# Fitting a minibinder to 4-hydroxyphenylacetate 3-monooxygenase

How does a small helical protein hold a surface that mixes charge, grease and exposed backbone? This site on 4-hydroxyphenylacetate 3-monooxygenase from Pseudovibrio exalbescens sets arginines and acidic side chains among tyrosines, small nonpolar residues and glycine-containing loops. Covering nonpolar surface generally pays, but any polar group buried along the way needs a partner to replace the water it loses.

The target sequence: MSHNEHISAEQFREAMSRLAASVNILTSDGPAGRVGVTVSSACSVSDQPPTVLVCLNRGTDVNETIKQNGVFSLNTLIHNHTSISDVFAGRGDLDMADRFGYGTWTTLETGSPILEQARMACDCRVSEIAEVGTHSVIFGEVVAAHFGGKEKALIYLDRNYHAL

The starting binder, 65 residues long: MTEREKKITQIVEDLIASGGKQFDLFDRELRELGLDKKDRRLAMKVLSKTDNNELFLDAEINYFN

Backbone model:
């Protein structure tokens, strides 16, 4: 009988479902192409230099594309963006170009897509990458920011969307 | 559809049919197969058809992404 050294996948999914998180669209554009994906695993890291991180599964095309482009943006959603969140998470199995038909997109400094109606967006150049198990931790220095209205945020909690 | 593709489809369909209650089995079976990027796209495509929103959000946002 083997002894488990960590909790099970189901236990970890349950634990993380109880951690309230903002819902974001992580985007990039550049030599490797334009991509976007819904993530809830982002946080601030440092003020000097201004730095954020996101965690992204190493098995996705989006992971490889961001690494090749060397830039990304993190677009925090508001409460009425559930359709944008669902589509960029994979609902409807749309190709990448069709995903960007949801929402209105512009650019700031890096060329990474910026959601005009986002609560805020951080436009980033990749500064460091750590590979941890199934995911990469991708650090970005924030070179431009977009500030939208202070609408209620879209929150992921208990495996559902919430407005806060 | 290849035998590998049929296997991946069945694993995801079994998870959906269980209402997400067989997540440890689903995870183990996919890890044993060792999914490449094409396999992941198939798994996500099959999963995207569920009308179980909690399962969709948990698996897509937190497991596959």
């Amino acid at each position: 009988m083997s002894h488990n050294e960590h909790i099970s996948a189901e236990q970890f999914r349950e634990a993380m479902s109880r951690l309230a998180a903002s819902v974001n669209i992580l985007t990039s554009d550049g030599p490797a192409g334009r991509v976007g994906v819904t993530v809830s695993s982002a946080c601030s890291v440092s003020d000097q230099p201004p730095t954020v991180l996101v965690c992204l599964n190493r098995g996705t095309d989006v992971n490889e594309t961001i690494k090749q482009n060397g830039v990304f943006s993190l677009n925090t959603l508001i409460h009425n963006h559930t359709s944008i969140s669902d589509v960029f998470a994979g609902r409807g199995d749309l190709d990448m170009a069709d995903r960007f038909g949801y929402g209105t997109w512009t650019t700031l400094e890096t060329g990474s897509p910026i959601l005009e109606q986002a609560r805020m967006a951080c436009d980033c150049r990749v500064s460091e990458i750590a590979e941890v198990g199934t995911h990469s931790v991708i650090f970005g220095e924030v070179v431009a920011a977009h500030f939208g209205g202070k609408e209620k945020a879209l929150i992921y909690l208990d495996r559902n969307y919430h407005a806060l | 559809m290849t035998e590998r593709e049929k296997k991946i489809t069945q694993i995801v369909e079994d998870l959906i049919a269980s209402g997400g209650k067989q997540f440890d089995l689903f995870d183990r079976e996919l890890r044993e197969l060792g999914l490449d990027k094409k396999d992941r796209r198939l798994a996500m495509k099959v999963l995207s058809k569920t009308d179980n929103n909690e399962l969709f959000l948990d698996a897509e946002i937190n497991y596959f992404n």

All structures here are computed, and the effect of each edit is inferred from those predictions rather than measured. Each trial edits the parent sequence, meaning the best binder so far, and is compared with it.

## The binder's helical face

Is M44I good or bad for binding? Very bad, the prediction says. The binder's M44, on helix 3, only grazes target A89, yet with isoleucine the binder can no longer be placed reliably. A side chain that branches close to the backbone may disturb the binder's own helix packing, but so light a contact does not explain the loss.

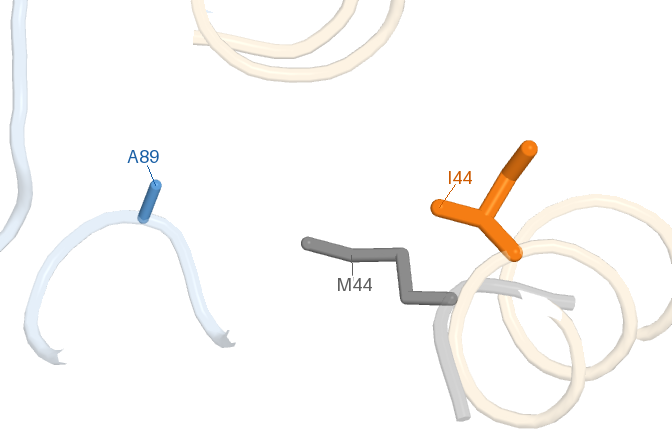
M44I beside target A89, with the old side chain in gray, the new one in orange and the target in blue. In every panel, a dashed line is a polar contact in that particular model; the description keeps to bonds found in a majority of the models.

Does F56Y strengthen binding? No, predicted binding gets far weaker. On helix 4, the binder's F56 rests against target A89, G90 and R91, whereas the tyrosine variant has no dependable placement. The only addition is a hydroxyl, which may find neither room nor a partner against this loop.

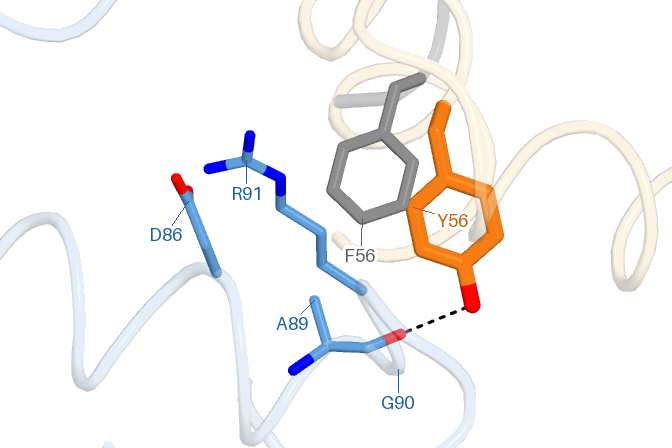
F56Y with target D86, A89, G90 and R91.

After N62L, does the binder attach better than before? No, it is predicted to attach much less well. The binder's N62, on helix 4, hydrogen-bonds to target S40 and Y156 and has a backbone hydrogen bond with target R13. Leucine is similar in size, but its side chain cannot form hydrogen bonds, and the modelled complex becomes uncertain. This spot seems to prefer a polar group.

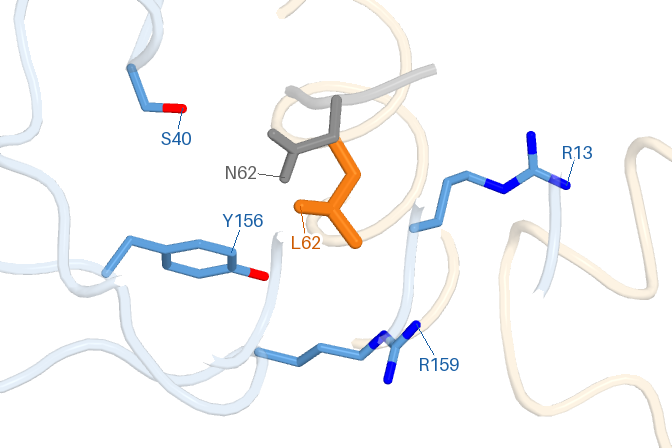
N62L among target R13, S40, Y156 and R159.

Are D24I and L57Y together good or bad for binding? Very bad in the prediction, which settles on no trustworthy arrangement. The binder's D24, on helix 2, hydrogen-bonds to target S8 and the backbone of A9 and E10, which an isoleucine side chain cannot do. Its L57, on helix 4, nestles against target Y156, N160 and Y161, where tyrosine may be too bulky. Either edit could be responsible.

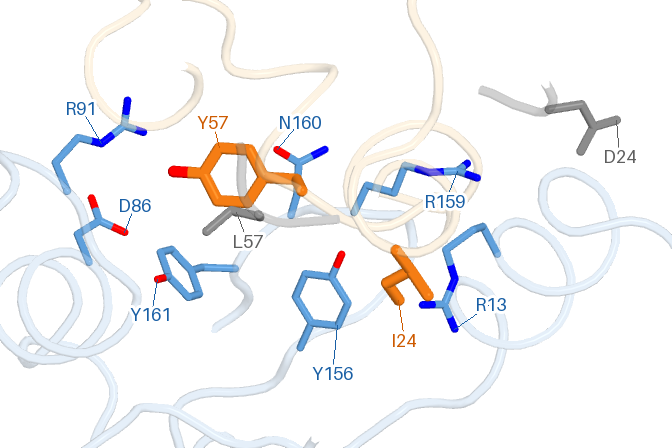
L57Y and D24I laid onto the parent's pose, with target residues including R13, Y156, N160 and Y161.

## Around the target's N57 to E64 stretch

Does K37L strengthen the binder's hold? No, the predicted hold gets weaker. The binder's K37, on helix 3, touches target G59 and forms a salt bridge with E64. Leucine lies against target G59 and T60 but has no charge to offer, and hydrogen bonds from binder D24 and N62 also drop out. The extra nonpolar contact apparently fails to repay those losses.

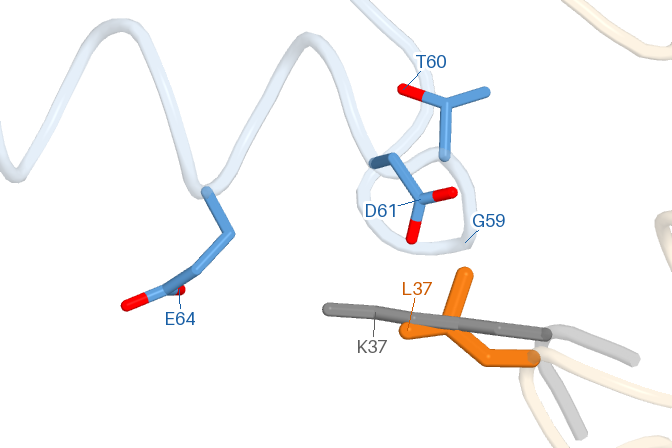
K37L near target G59, T60, D61 and E64.

With I61G and Y63R, does the binder attach better? No, it is expected to attach far less well, and its position becomes unclear. In the parent sequence, I61 leans on target T38 and Y63 makes a backbone hydrogen bond with target N57. Glycine removes a nonpolar side chain and may loosen helix 4, while arginine replaces a ring with a charge. Their effects cannot be separated here.

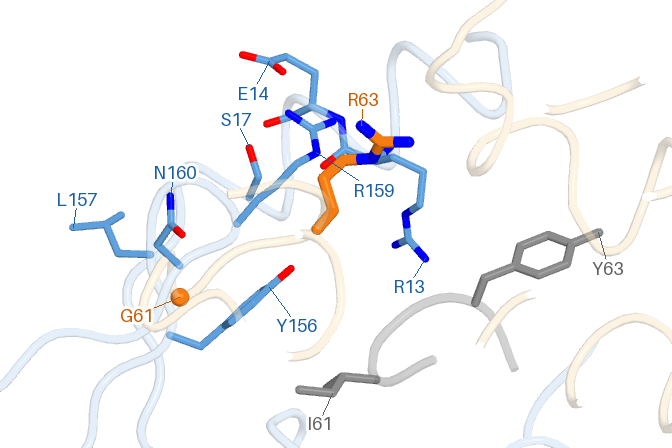
Y63R and I61G laid onto the parent's pose, with target residues including R13, E14, Y156 and R159.

Good or bad for binding: K37Q? Bad, by prediction. Glutamine touches target D61 in place of lysine's contact with target G59 and salt bridge to E64. A greasy replacement and a neutral polar one have now both fallen short, suggesting that positive charge matters beside this acidic patch.

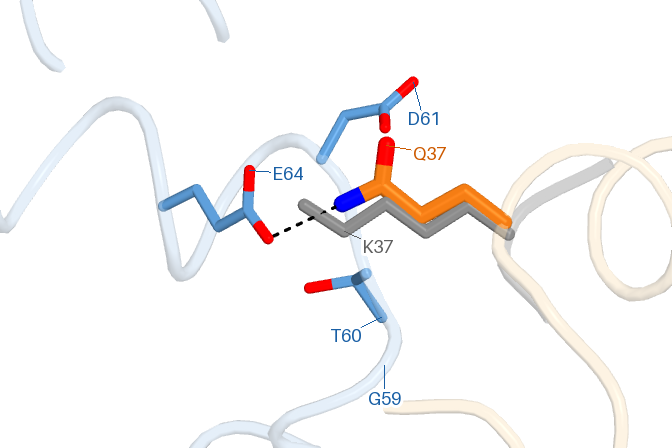
K37Q near target G59, T60, D61 and E64.

Does R40M strengthen binding? Yes, predicted binding improves, and M40 enters the parent sequence. Both the old and new side chains on helix 3 lie against target G59. Glycine offers bare backbone, which may suit an uncharged neighbor that is easier to strip of water. Elsewhere, binder I61 reaches target A89, while binder D58 and N62 lose hydrogen bonds to target Y156, with N62 resting against it instead.

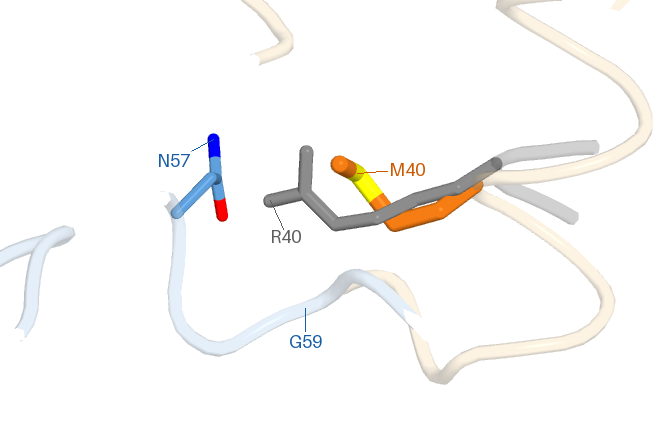
R40M beside target N57 and G59.

After M40Y and E60M, does the binder attach better than before? Yes, it is predicted to, and both edits are carried forward. The binder's Y40 keeps the contact with target G59, now offering a flat ring. On helix 4, M60 settles against target A89, which E60 only brushed, and a nonpolar chain is a plausible match for alanine's methyl group. Neither edit can claim the gain alone, which comes despite lost links from binder K45, T50 and I61 to target D93, R91 and A89, respectively.

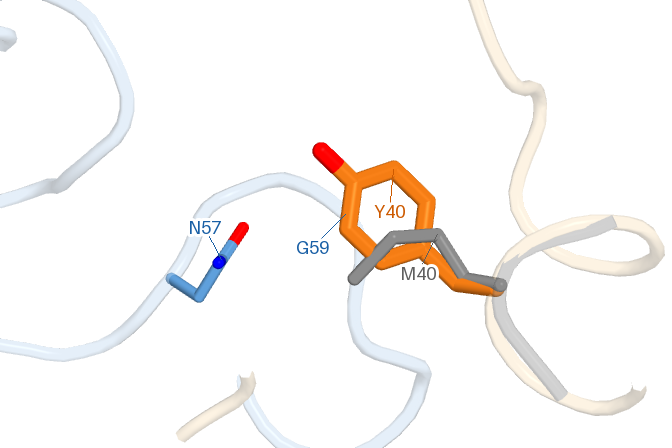
M40Y beside target N57 and G59.

## Helix 4 and the target's tyrosines and arginines

Is I61F good or bad for binding? Bad, according to the prediction. Where the binder's isoleucine touched target T38, phenylalanine also reaches target V23, S40, Y156 and Y161. Over on helix 2, however, binder F23 loses contact with target A9 and E10, and binder D24 loses its hydrogen bond to A9. Accommodating the ring may cost this parent its fit elsewhere.

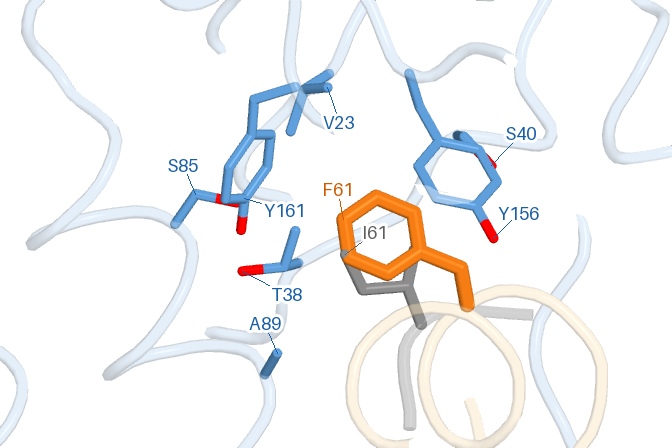
I61F among target residues including V23, T38, S40, Y156 and Y161.

Do T50W and D58Q strengthen binding? No, computed binding gets far weaker. The binder's D58 forms salt bridges with target R13 and R159, whereas neutral glutamine merely touches R159. In the binder's loop, W50 makes a backbone hydrogen bond with target R91, which T50 only skimmed, but helix 2 gives up contacts with target S8, A9 and E10. Lost charge pairing is a likely cause, though tryptophan may share the blame.

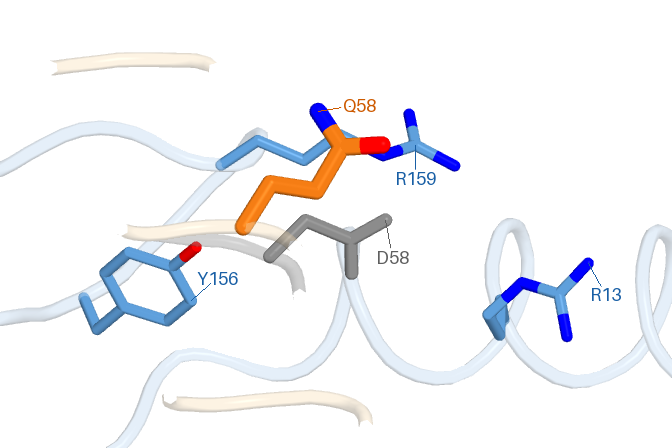
D58Q with target R13, Y156 and R159.

Does the binder attach better after E54D? No, it is predicted to attach less well. Like the glutamate it replaces on helix 4, aspartate touches target R159 and hydrogen-bonds to N160, and binder D58 and N62 even regain hydrogen bonds to target Y156. The contacts do not explain the decline. Aspartate's lower tendency to form helices is one possibility.

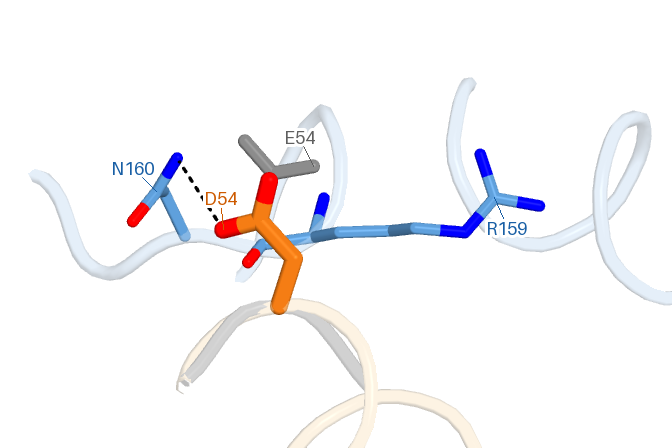
E54D beside target R159 and N160.

Good or bad for binding: N53Q, A59V and I61F together? Good, the prediction says, and all three helix 4 edits join the parent sequence. The longer Q53 keeps asparagine's hydrogen bond to target R91 and adds one to D86. V59, like the alanine before it, makes no lasting contact with the target. F61 extends beyond target T38 to V23, A89, Y156 and Y161. Binder S48 and T50 gain backbone hydrogen bonds with target R91, while binder N62 loses its bonds to target R13 and S40. Since I61F alone was unfavorable, its companions either change how the ring fits or outweigh its cost.

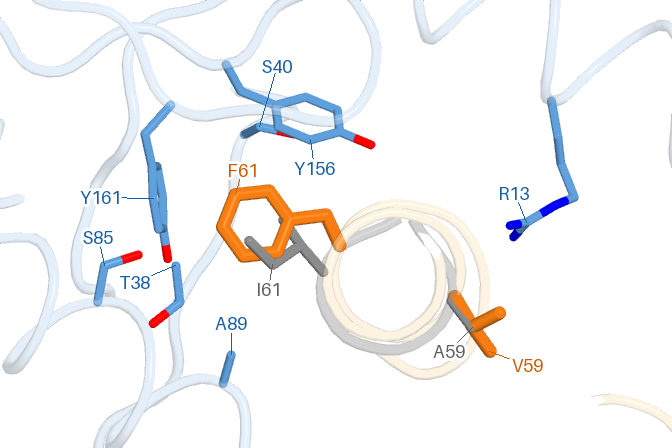
I61F and A59V with target residues including T38, A89, Y156 and Y161.

## Helices 3 and 4 against the target's loops

Do S48A and K49R strengthen binding? No, modelled binding gets weaker. At the end of the binder's helix 3, A48 retains serine's backbone hydrogen bond with target R91, while R49 loses lysine's faint touch on that residue. Binder K45 gains a salt bridge with target D93, but binder D24 loses its bond to target A9 and binder F61 leaves target A89. The local contacts explain little, and the binder may have shifted as a whole.

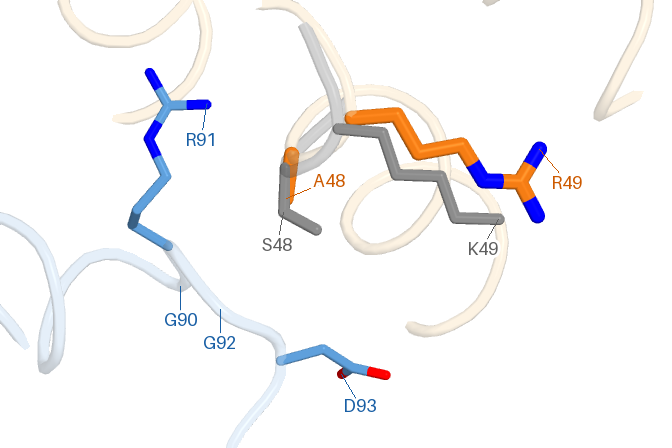
S48A and K49R beside target G90, R91, G92 and D93.

With R41E and L57P, does the binder attach better than before? No, it is predicted to attach far less well. On helix 3, R41E turns a salt bridge with target D61 into a meeting of negative charges. On helix 4, proline keeps leucine's contact with target Y156 but loses N160 and Y161, and it tends to break helices. Binder Q53 also loses its bonds to target D86 and R91. Both edits are plausible culprits.

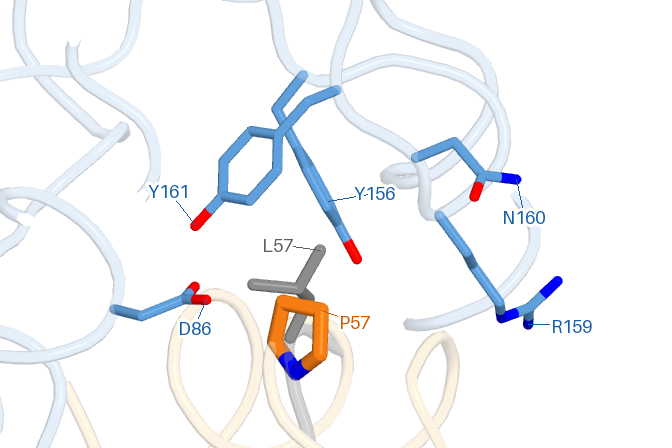
L57P with target D86, Y156, R159, N160 and Y161.

Are M44R and F64E good or bad for binding? Very bad, by prediction. Binder position 44 stays marginal, brushing target T60 as methionine and target A89 as arginine. Near the tip of helix 4, F64's backbone hydrogen bond with target N57 gives way to E64's glancing contact with target N57 and H135. Helix 2 loses contacts too. Putting charges in place of these hydrophobic residues may upset the packing that positions the binder's backbone, though neither edit is tested alone.

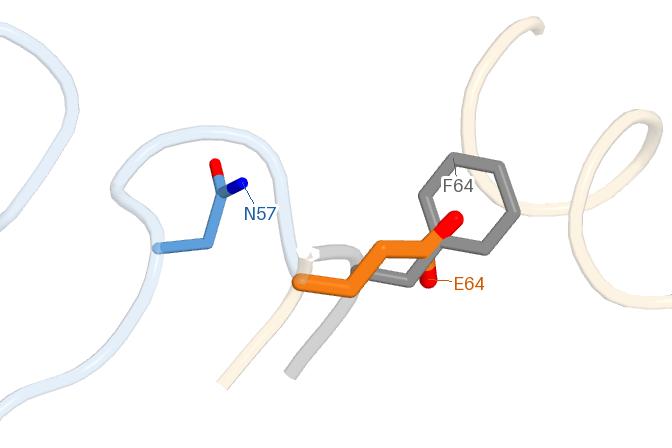
F64E beside target N57.

## The whole interface

The best design carries R40Y, N53Q, A59V, E60M and I61F relative to the start. It is predicted to bind far better than the starting binder, and its interface is modelled with confidence.

Its sequence: MTEREKKITQIVEDLIASGGKQFDLFDRELRELGLDKKDYRLAMKVLSKTDNQELFLDVMFNYFN

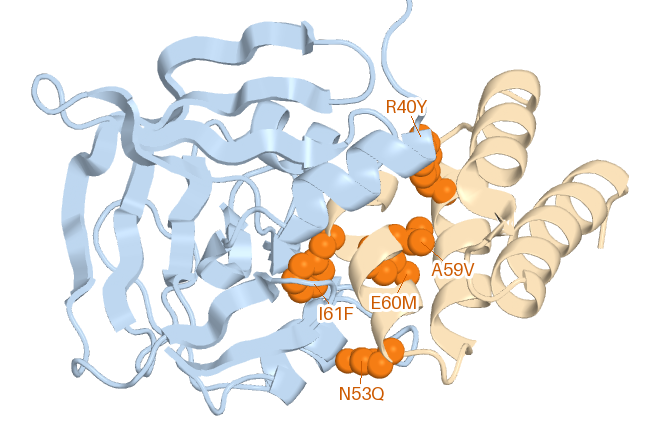
The final complex, with the target in pale blue, the binder in pale orange and side chains that differ from the start as orange spheres.

The predictions favor a binder whose helix 4 carries much of the interface. Its nonpolar face sets F56 against target A89 to R91, and L57 and F61 against target Y156 and Y161, although F61 is favored only in the company of Q53 and V59. Its polar side chains meet specific partners: D58 pairs with target R13 and R159, E54 bonds to target N160, and Q53 spans target D86 and R91. The binder's tail makes backbone hydrogen bonds with target N57.

On helix 3, the predictions favor positive K37 and R41 near target D61 and E64, and an uncharged residue at position 40 over target G59: methionine, or tyrosine together with binder M60. On helix 2, F23 and D24 hold the target's S8 to R13 stretch, and several poorer variants loosen that hold.

The predictions argue against neutralizing binder K37, shortening E54, adding a hydroxyl to F56, or putting isoleucine at 44 or leucine at 62. Less certainly, because the edits came in pairs, they also disfavor neutralizing D58, reversing the charge of R41, charging positions 44 and 64, and placing glycine or proline in helix 4.